# Side-chain swaps in a nanobody against FliT

An arginine projected from a helix of the gammaproteobacterial flagellar protein FliT, where the nanobody's CDR3 loop met it with acidic side chains and an aromatic ring. The structures and outcomes described here were all computed, and none was measured.

Target sequence: MIMVALKPEQQISAQVEQCRRLASVLTMTRQMLVDAGNGEWEQVAKRELERREDLAACFSDPVPAADVELVAQAMAALLHLNEELMAKLKIARTEVMMLAREHTRGQHAVDSYQAVDAGLRVIS

Starting nanobody: EVQLVESGGGLVQPGGSLTLSCAASGFTKEITIMAWYRQAPGKKRELVAGIIIEAITNYADSVKGRFTISRDNAKNSVYLQMNSLRAEDTAVYYCAADRLIRPSRGEFEEYWGQGTLVTVSS

A model of the two together, with the target as the first chain:
Amino acid sequence: MIMVALKPEQQISAQVEQCRRLASVLTMTRQMLVDAGNGEWEQVAKRELERREDLAACFSDPVPAADVELVAQAMAALLHLNEELMAKLKIARTEVMMLAREHTRGQHAVDSYQAVDAGLRVIS
Amino acid sequence: EVQLVESGGGLVQPGGSLTLSCAASGFTKEITIMAWYRQAPGKKRELVAGIIIEAITNYADSVKGRFTISRDNAKNSVYLQMNSLRAEDTAVYYCAADRLIRPSRGEFEEYWGQGTLVTVSS
């Protein structure tokens, strides 16, 4: 049987929770772009790990039909921001590689870029 | 600190239109989600429309195609354009905001306006 209908409170609460999870992922991604613009790639790497958990939670259950359009909009926005991040990362890796020829201390930055790159490729 | 002030409510005939506005003030951080709820006499408060950041929207089935939520980040304001109004749209409309506190824990702080009355009647 297609069940006793969900209570309005349960349906509203589930919709609010979905909105909050999508908002969290998008907010973290926007902050990653700010951090990347400031050259703070260690923070980008840290935040990428944090948003993985929220992304996994977004899709731990099947997306209800009522939320498909919302999720599609959110995923399109996320993919666009991810492309911007990948572009910034490419430029930053080139700059660090040039500096690393002058200094051996560039290794820390390269490790951070590799962690971010791996995380972004999972989403793409 | 954070205050949400609704405006634009009033009396309108069926089939008419209204635009609700909500001005948000007093925040030092970006508000992540803004939404409109409504509560008719004797009914529970229900979500009408929400907007995540500036463009990602959702609507209650009862208002899809008739209501449009939008946001102006420069003014820290959210709007609800209500068209083709019906008697059952009569309610007090509340602006709400969720501010993300801890992204990694998904913790939000909720803010609510005082409400603005919309009456749809001949």

Numbering runs sequentially along each chain, without an antibody scheme. The arginine was target R20, which initially formed salt bridges with binder D98 and E110 and lay against F108. In CDR1, I33 covered target C19, R20 and A23, while CDR2 reached across to target L26, R30, L70, Q73 and A74. Each variant was compared with its parent, the best design up to that point.

## F108E

The CDR3 swap F108E left predicted affinity about the same and was not kept. Glutamate replaced the ring's packing against target R20 with a salt bridge. The pose shifted, bringing binder R102 and S104 to target D54, but binder E110 lost its own bridge to R20, so gains and losses may have cancelled.

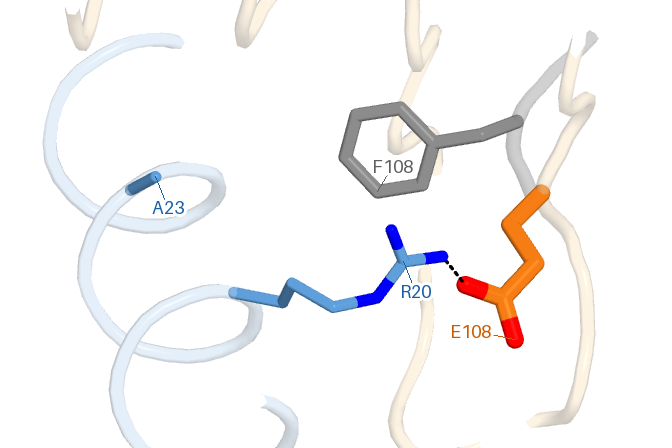
F108E beside target R20 and A23, with the old side chain gray, the new one orange and target residues blue. Here and below, any dashes link polar atoms that lie close in one sampled model; the text goes by what most predictions agree on, which may be fewer bonds.

## T57V

T57V, in CDR2, was predicted to be tolerated without benefit, and threonine stayed. Both residues hydrogen-bonded to target Q73 through the backbone, which probably explains why the side-chain hydroxyl was dispensable.

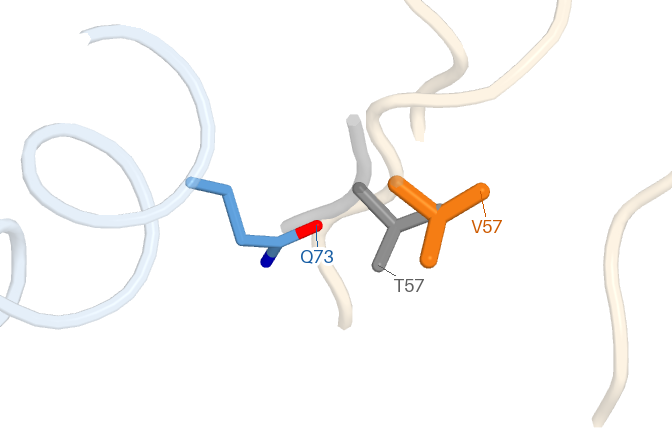
T57V with target Q73.

## E54Q

With E54Q, also in CDR2, predicted binding hardly changed, so the parent stood. Glutamate had only grazed target R30, and glutamine found no lasting partner. The charge apparently contributed little here.

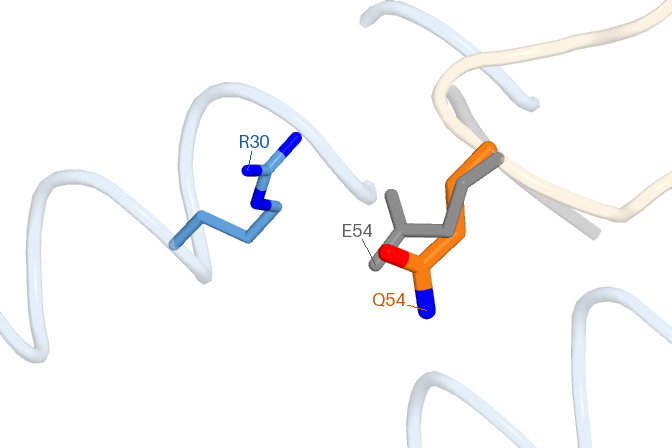
E54Q with target R30.

## D98E and G106R

The variant combining D98E and G106R in CDR3 was predicted to bind far better and became the parent. The longer acid kept the salt bridge to target R20. Where glycine had made no stable contact, arginine lay against target R21 and D54 and paired with the latter's charge, despite the nearby positive charge of R21. These new contacts suggest an explanation, but the comparison did not separate the swaps.

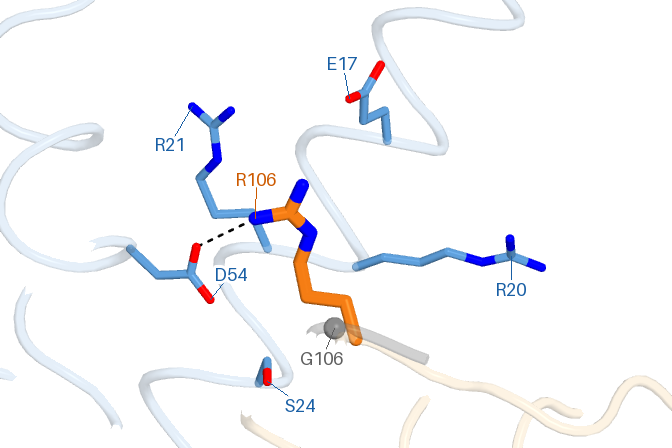
G106R among target E17, R20, R21, S24 and D54.

## I33V

Predicted affinity was far lower with the CDR1 swap I33V, which was dropped. Isoleucine had rested on target C19, R20 and A23, whereas valine, one carbon smaller, scarcely reached A23. Binder T32 settled against A23, and binder K44 lost its salt bridge to target E9. The shorter side chain probably left a gap in the packing.

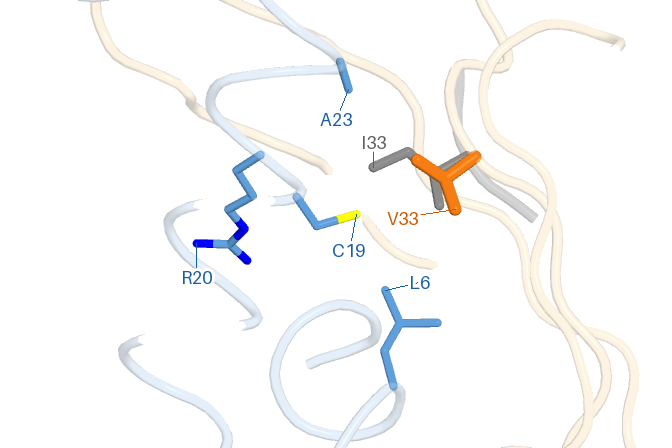
I33V with target L6, C19, R20 and A23.

## I33L and S104R

I33L together with the CDR3 swap S104R was computed to be strongly unfavorable, and neither was kept. Leucine held onto target C19 but lost R20 and A23. Arginine leaned on target E50, which serine had only brushed. Since leucine matches isoleucine in size, its lost contacts suggest that branching mattered, although S104R may share the blame.

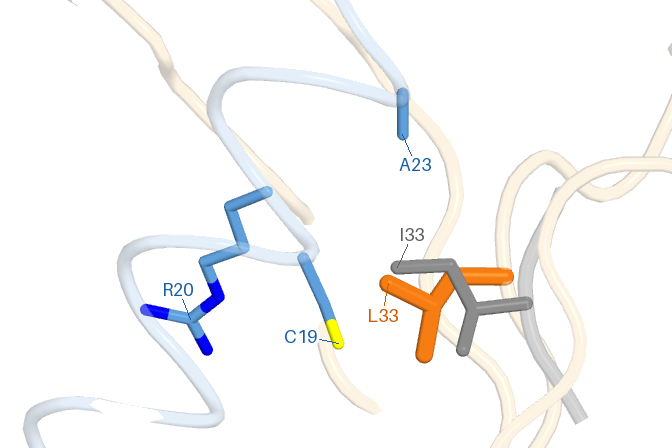
I33L with target C19, R20 and A23.

## T32Y and E110Y

Introducing T32Y in CDR1 and E110Y in CDR3 was predicted to be very damaging, so the parent remained. Threonine had skimmed target A23 and T27, and glutamate had paired with target R20. The variant could not be placed reliably, leaving no new contacts to interpret. Crowding at position 32 and loss of charge at 110 were both possible causes.

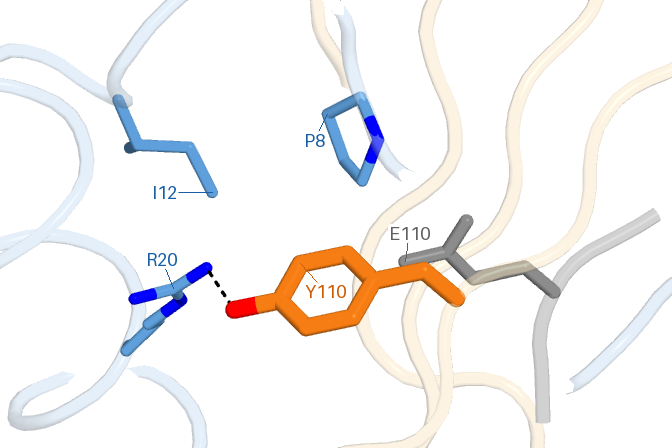
E110Y with target P8, I12 and R20.

## I56V

The CDR2 variant I56V was expected to be a weaker binder and was set aside. Valine still met target Q73 and A74 but no longer reached L26, and the bridge from binder K44 to target E9 disappeared. Isoleucine's extra carbon seems to have supplied useful hydrophobic contact.

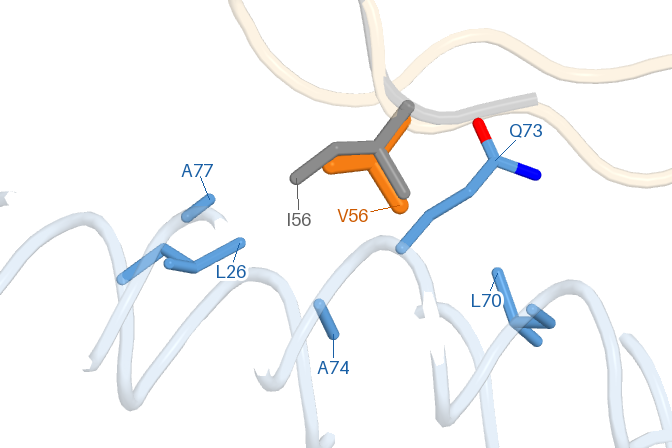
I56V with target L26, L70, Q73, A74 and A77.

## E30Q and L100S

With E30Q in CDR1 and L100S in CDR3, the nanobody was predicted to bind far worse, and both swaps were discarded. Glutamine gave up the salt bridge to target R30. Leucine had covered target S24 and T27, but serine only grazed T27, which binder P103 now contacted. Either the lost charge pair or the lost packing could have been responsible.

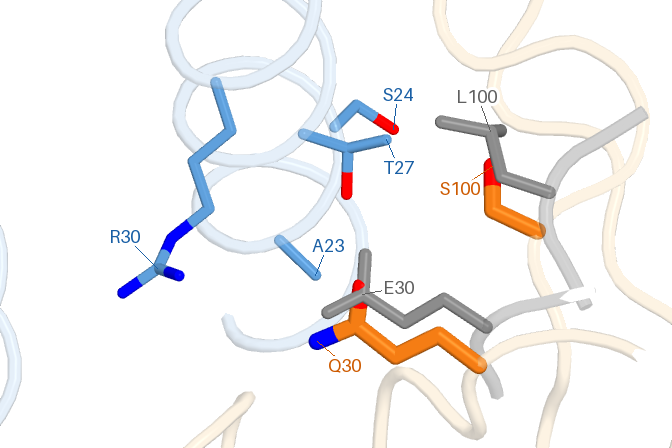
L100S and E30Q with target A23, S24, T27 and R30.

## A55L and R106N

Pairing A55L in CDR2 with R106N in CDR3 lowered predicted affinity sharply, and the parent was retained. Leucine, like alanine, made only glancing contact. Asparagine lost arginine's hold on target R21 and D54, and the pose shifted, separating binder N58 from target L70 and binder K44 from target E9. Losing arginine was a plausible cause, though its effect was not isolated.

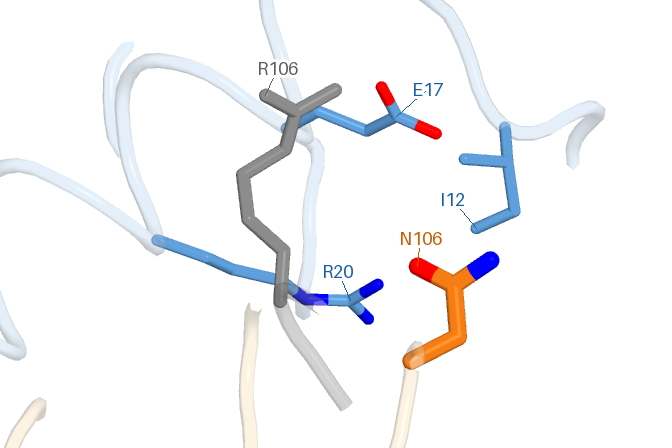
R106N with target I12, E17 and R20, the old binder overlaid on the new pose.

## I53T

I53T in CDR2 was computed to be roughly neutral and was not adopted. Threonine abandoned isoleucine's packing against target L26 and R30, while binder Y59 gained a backbone hydrogen bond to target Q15. That bond may have compensated, or the packing may have been worth little.

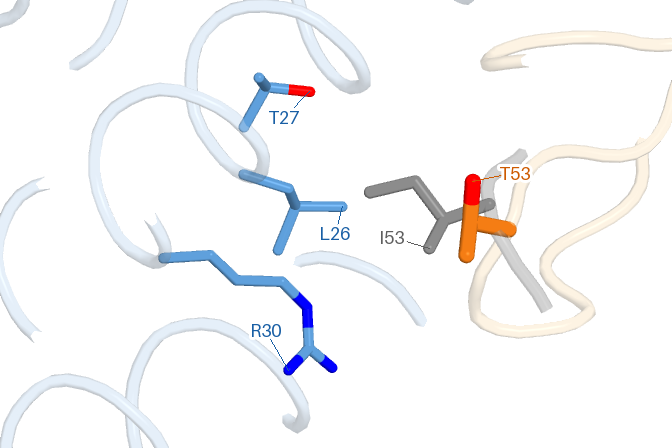
I53T with target L26, T27 and R30.

## E54D

Shortening the CDR2 acid through E54D made no real difference to predicted binding, so glutamate stayed. Its marginal contact with target R30 vanished with aspartate, again suggesting that an acid did little at this position.

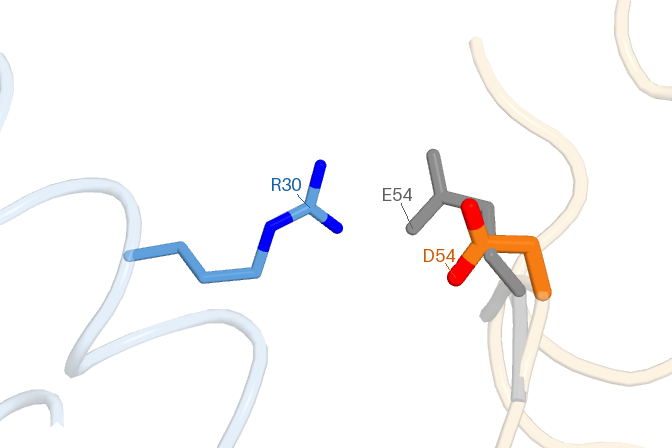
Binder E54D with target R30.

## N58Y and E98D

The variant carrying N58Y in CDR2 and E98D in CDR3 was expected to bind about as well as the parent, which it did not replace. Tyrosine added target Q15 and C19 to asparagine's contact with L70. Aspartate preserved the bridge to target R20, but binder P103 lost its backbone hydrogen bond to target S24. The swaps could each have been neutral or could have offset one another.

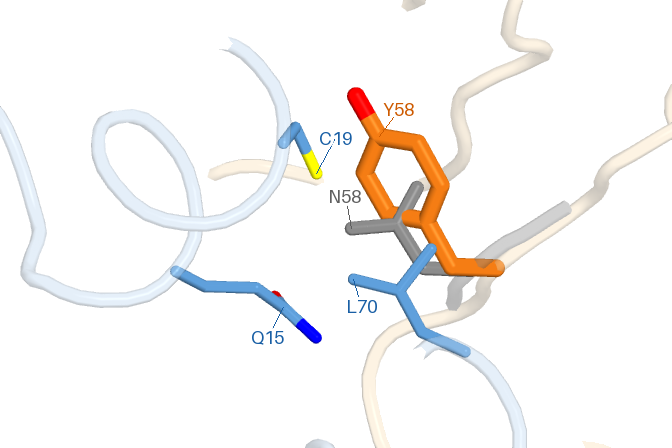
N58Y with target Q15, C19 and L70.

## N58K

N58K was predicted to be advantageous and was carried forward. Lysine kept the contact with target L70 and added C19, while hydrogen-bonding to the backbone of target Q15 and forming a salt bridge with D67. A long hydrocarbon stem with a charged tip apparently suited this partly nonpolar, partly acidic patch. In the binder framework, Y37 and L47 gained contacts along target I12, Q15 and V16, although K44 lost its bridge to target E9.

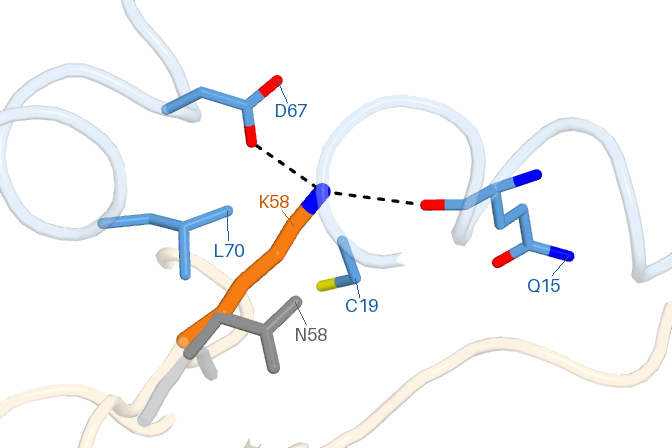
N58K with target Q15, C19, D67 and L70.

## E98W

Predicted affinity held about level with E98W in CDR3, and glutamate was retained. Tryptophan traded the salt bridge to target R20 for packing against V16. Binder Y37 and K64 gained polar contacts with target I12 and E69, while binder L100 left target S24. The acid thus seemed replaceable, at least when other contacts formed.

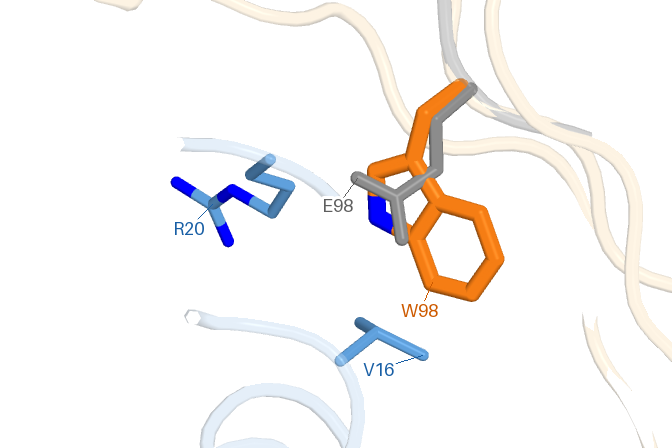
E98W with target V16 and R20.

## P103L

The CDR3 swap P103L was predicted to be tolerated but offered no advance on the parent. Leucine kept target M28 and added T27 and R47, without proline's backbone hydrogen bond to S24. Binder S104 also lost target E50, and binder R106 lost its bridge to target D54. Broader packing may have balanced these losses.

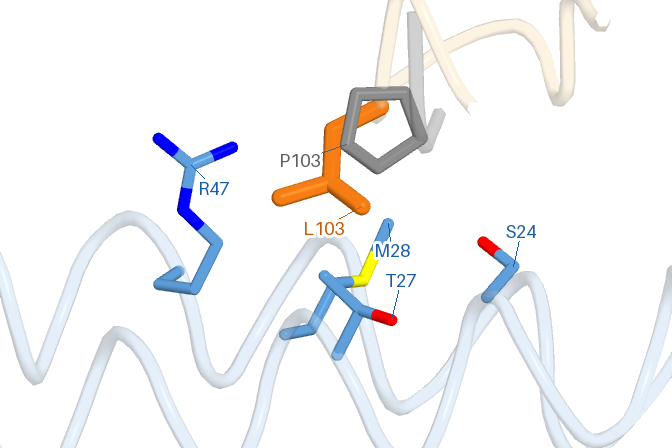
P103L with target S24, T27, M28 and R47.

## E54F

The CDR2 variant E54F was expected to be a stronger binder and became the parent. Where glutamate had merely skirted target R30, phenylalanine lay against L26, R30 and L81. Binder I52 gained target L22, binder I53 moved from target R30 to T27, and binder K64 paired with target E69. The ring probably exploited a hydrophobic patch that glutamate, glutamine and aspartate had all left unused.

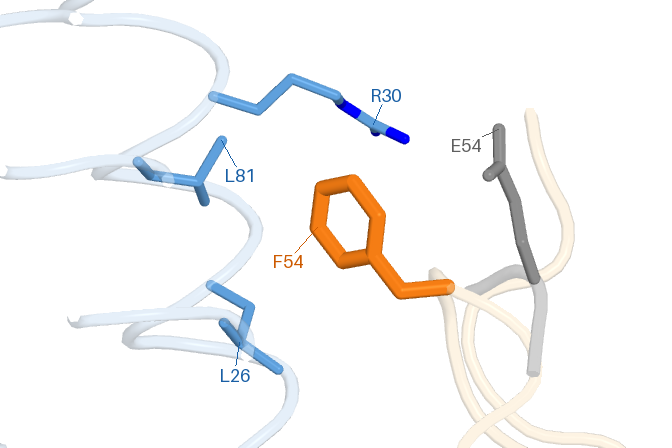
E54F with target L26, R30 and L81.

## R106D

Reversing the CDR3 charge with R106D was computed to be highly unfavorable, and arginine stayed. It had bridged target E17 and D54 while lying against R21 and S24. Aspartate lost all of this and put a negative charge near E17, and binder S104 came away from target E50. This single swap supported a need for reach, positive charge or both, consistent with the variant containing R106N.

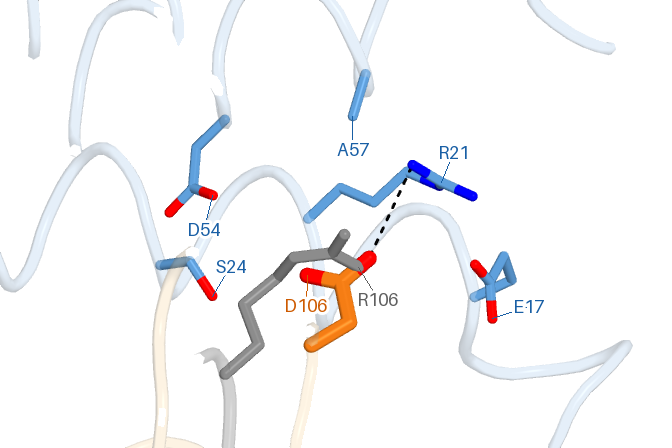
R106D with target E17, R21, S24, D54 and A57.

## E54F, N58K, D98E and G106R together

The best design overall carried E54F, N58K, D98E and G106R. It was predicted to bind far better than the start, and its interface was modelled with confidence.

Final nanobody: EVQLVESGGGLVQPGGSLTLSCAASGFTKEITIMAWYRQAPGKKRELVAGIIIFAITKYADSVKGRFTISRDNAKNSVYLQMNSLRAEDTAVYYCAAERLIRPSRREFEEYWGQGTLVTVSS

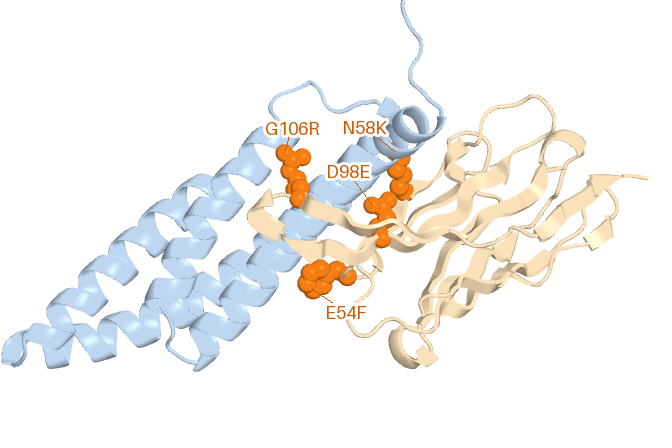
The final complex, with the target pale blue, the binder pale orange and side chains that differ from the start as orange spheres.

The predictions favored close hydrophobic packing along the FliT helices. Binder position 33 preferred isoleucine against target C19, R20 and A23, and position 56 preferred isoleucine to valine near target Q73 and A74. At binder position 54, phenylalanine against target L26, R30 and L81 did better than the polar residues tried.

They also favored long, positive side chains that reached target acids: lysine at binder position 58 for D67, and arginine at 106 for E17 and D54. Binder E30, L100 and E110, facing target R30, T27 and R20 respectively, looked worth preserving, although each was changed only alongside another swap. Positions 53, 57, 98, 103 and 108 accepted the alternatives tried, so being in contact did not make a side chain indispensable. The clearest things to avoid, by these predictions, were trimming the isoleucines at 33 and 56 and placing an acid at 106.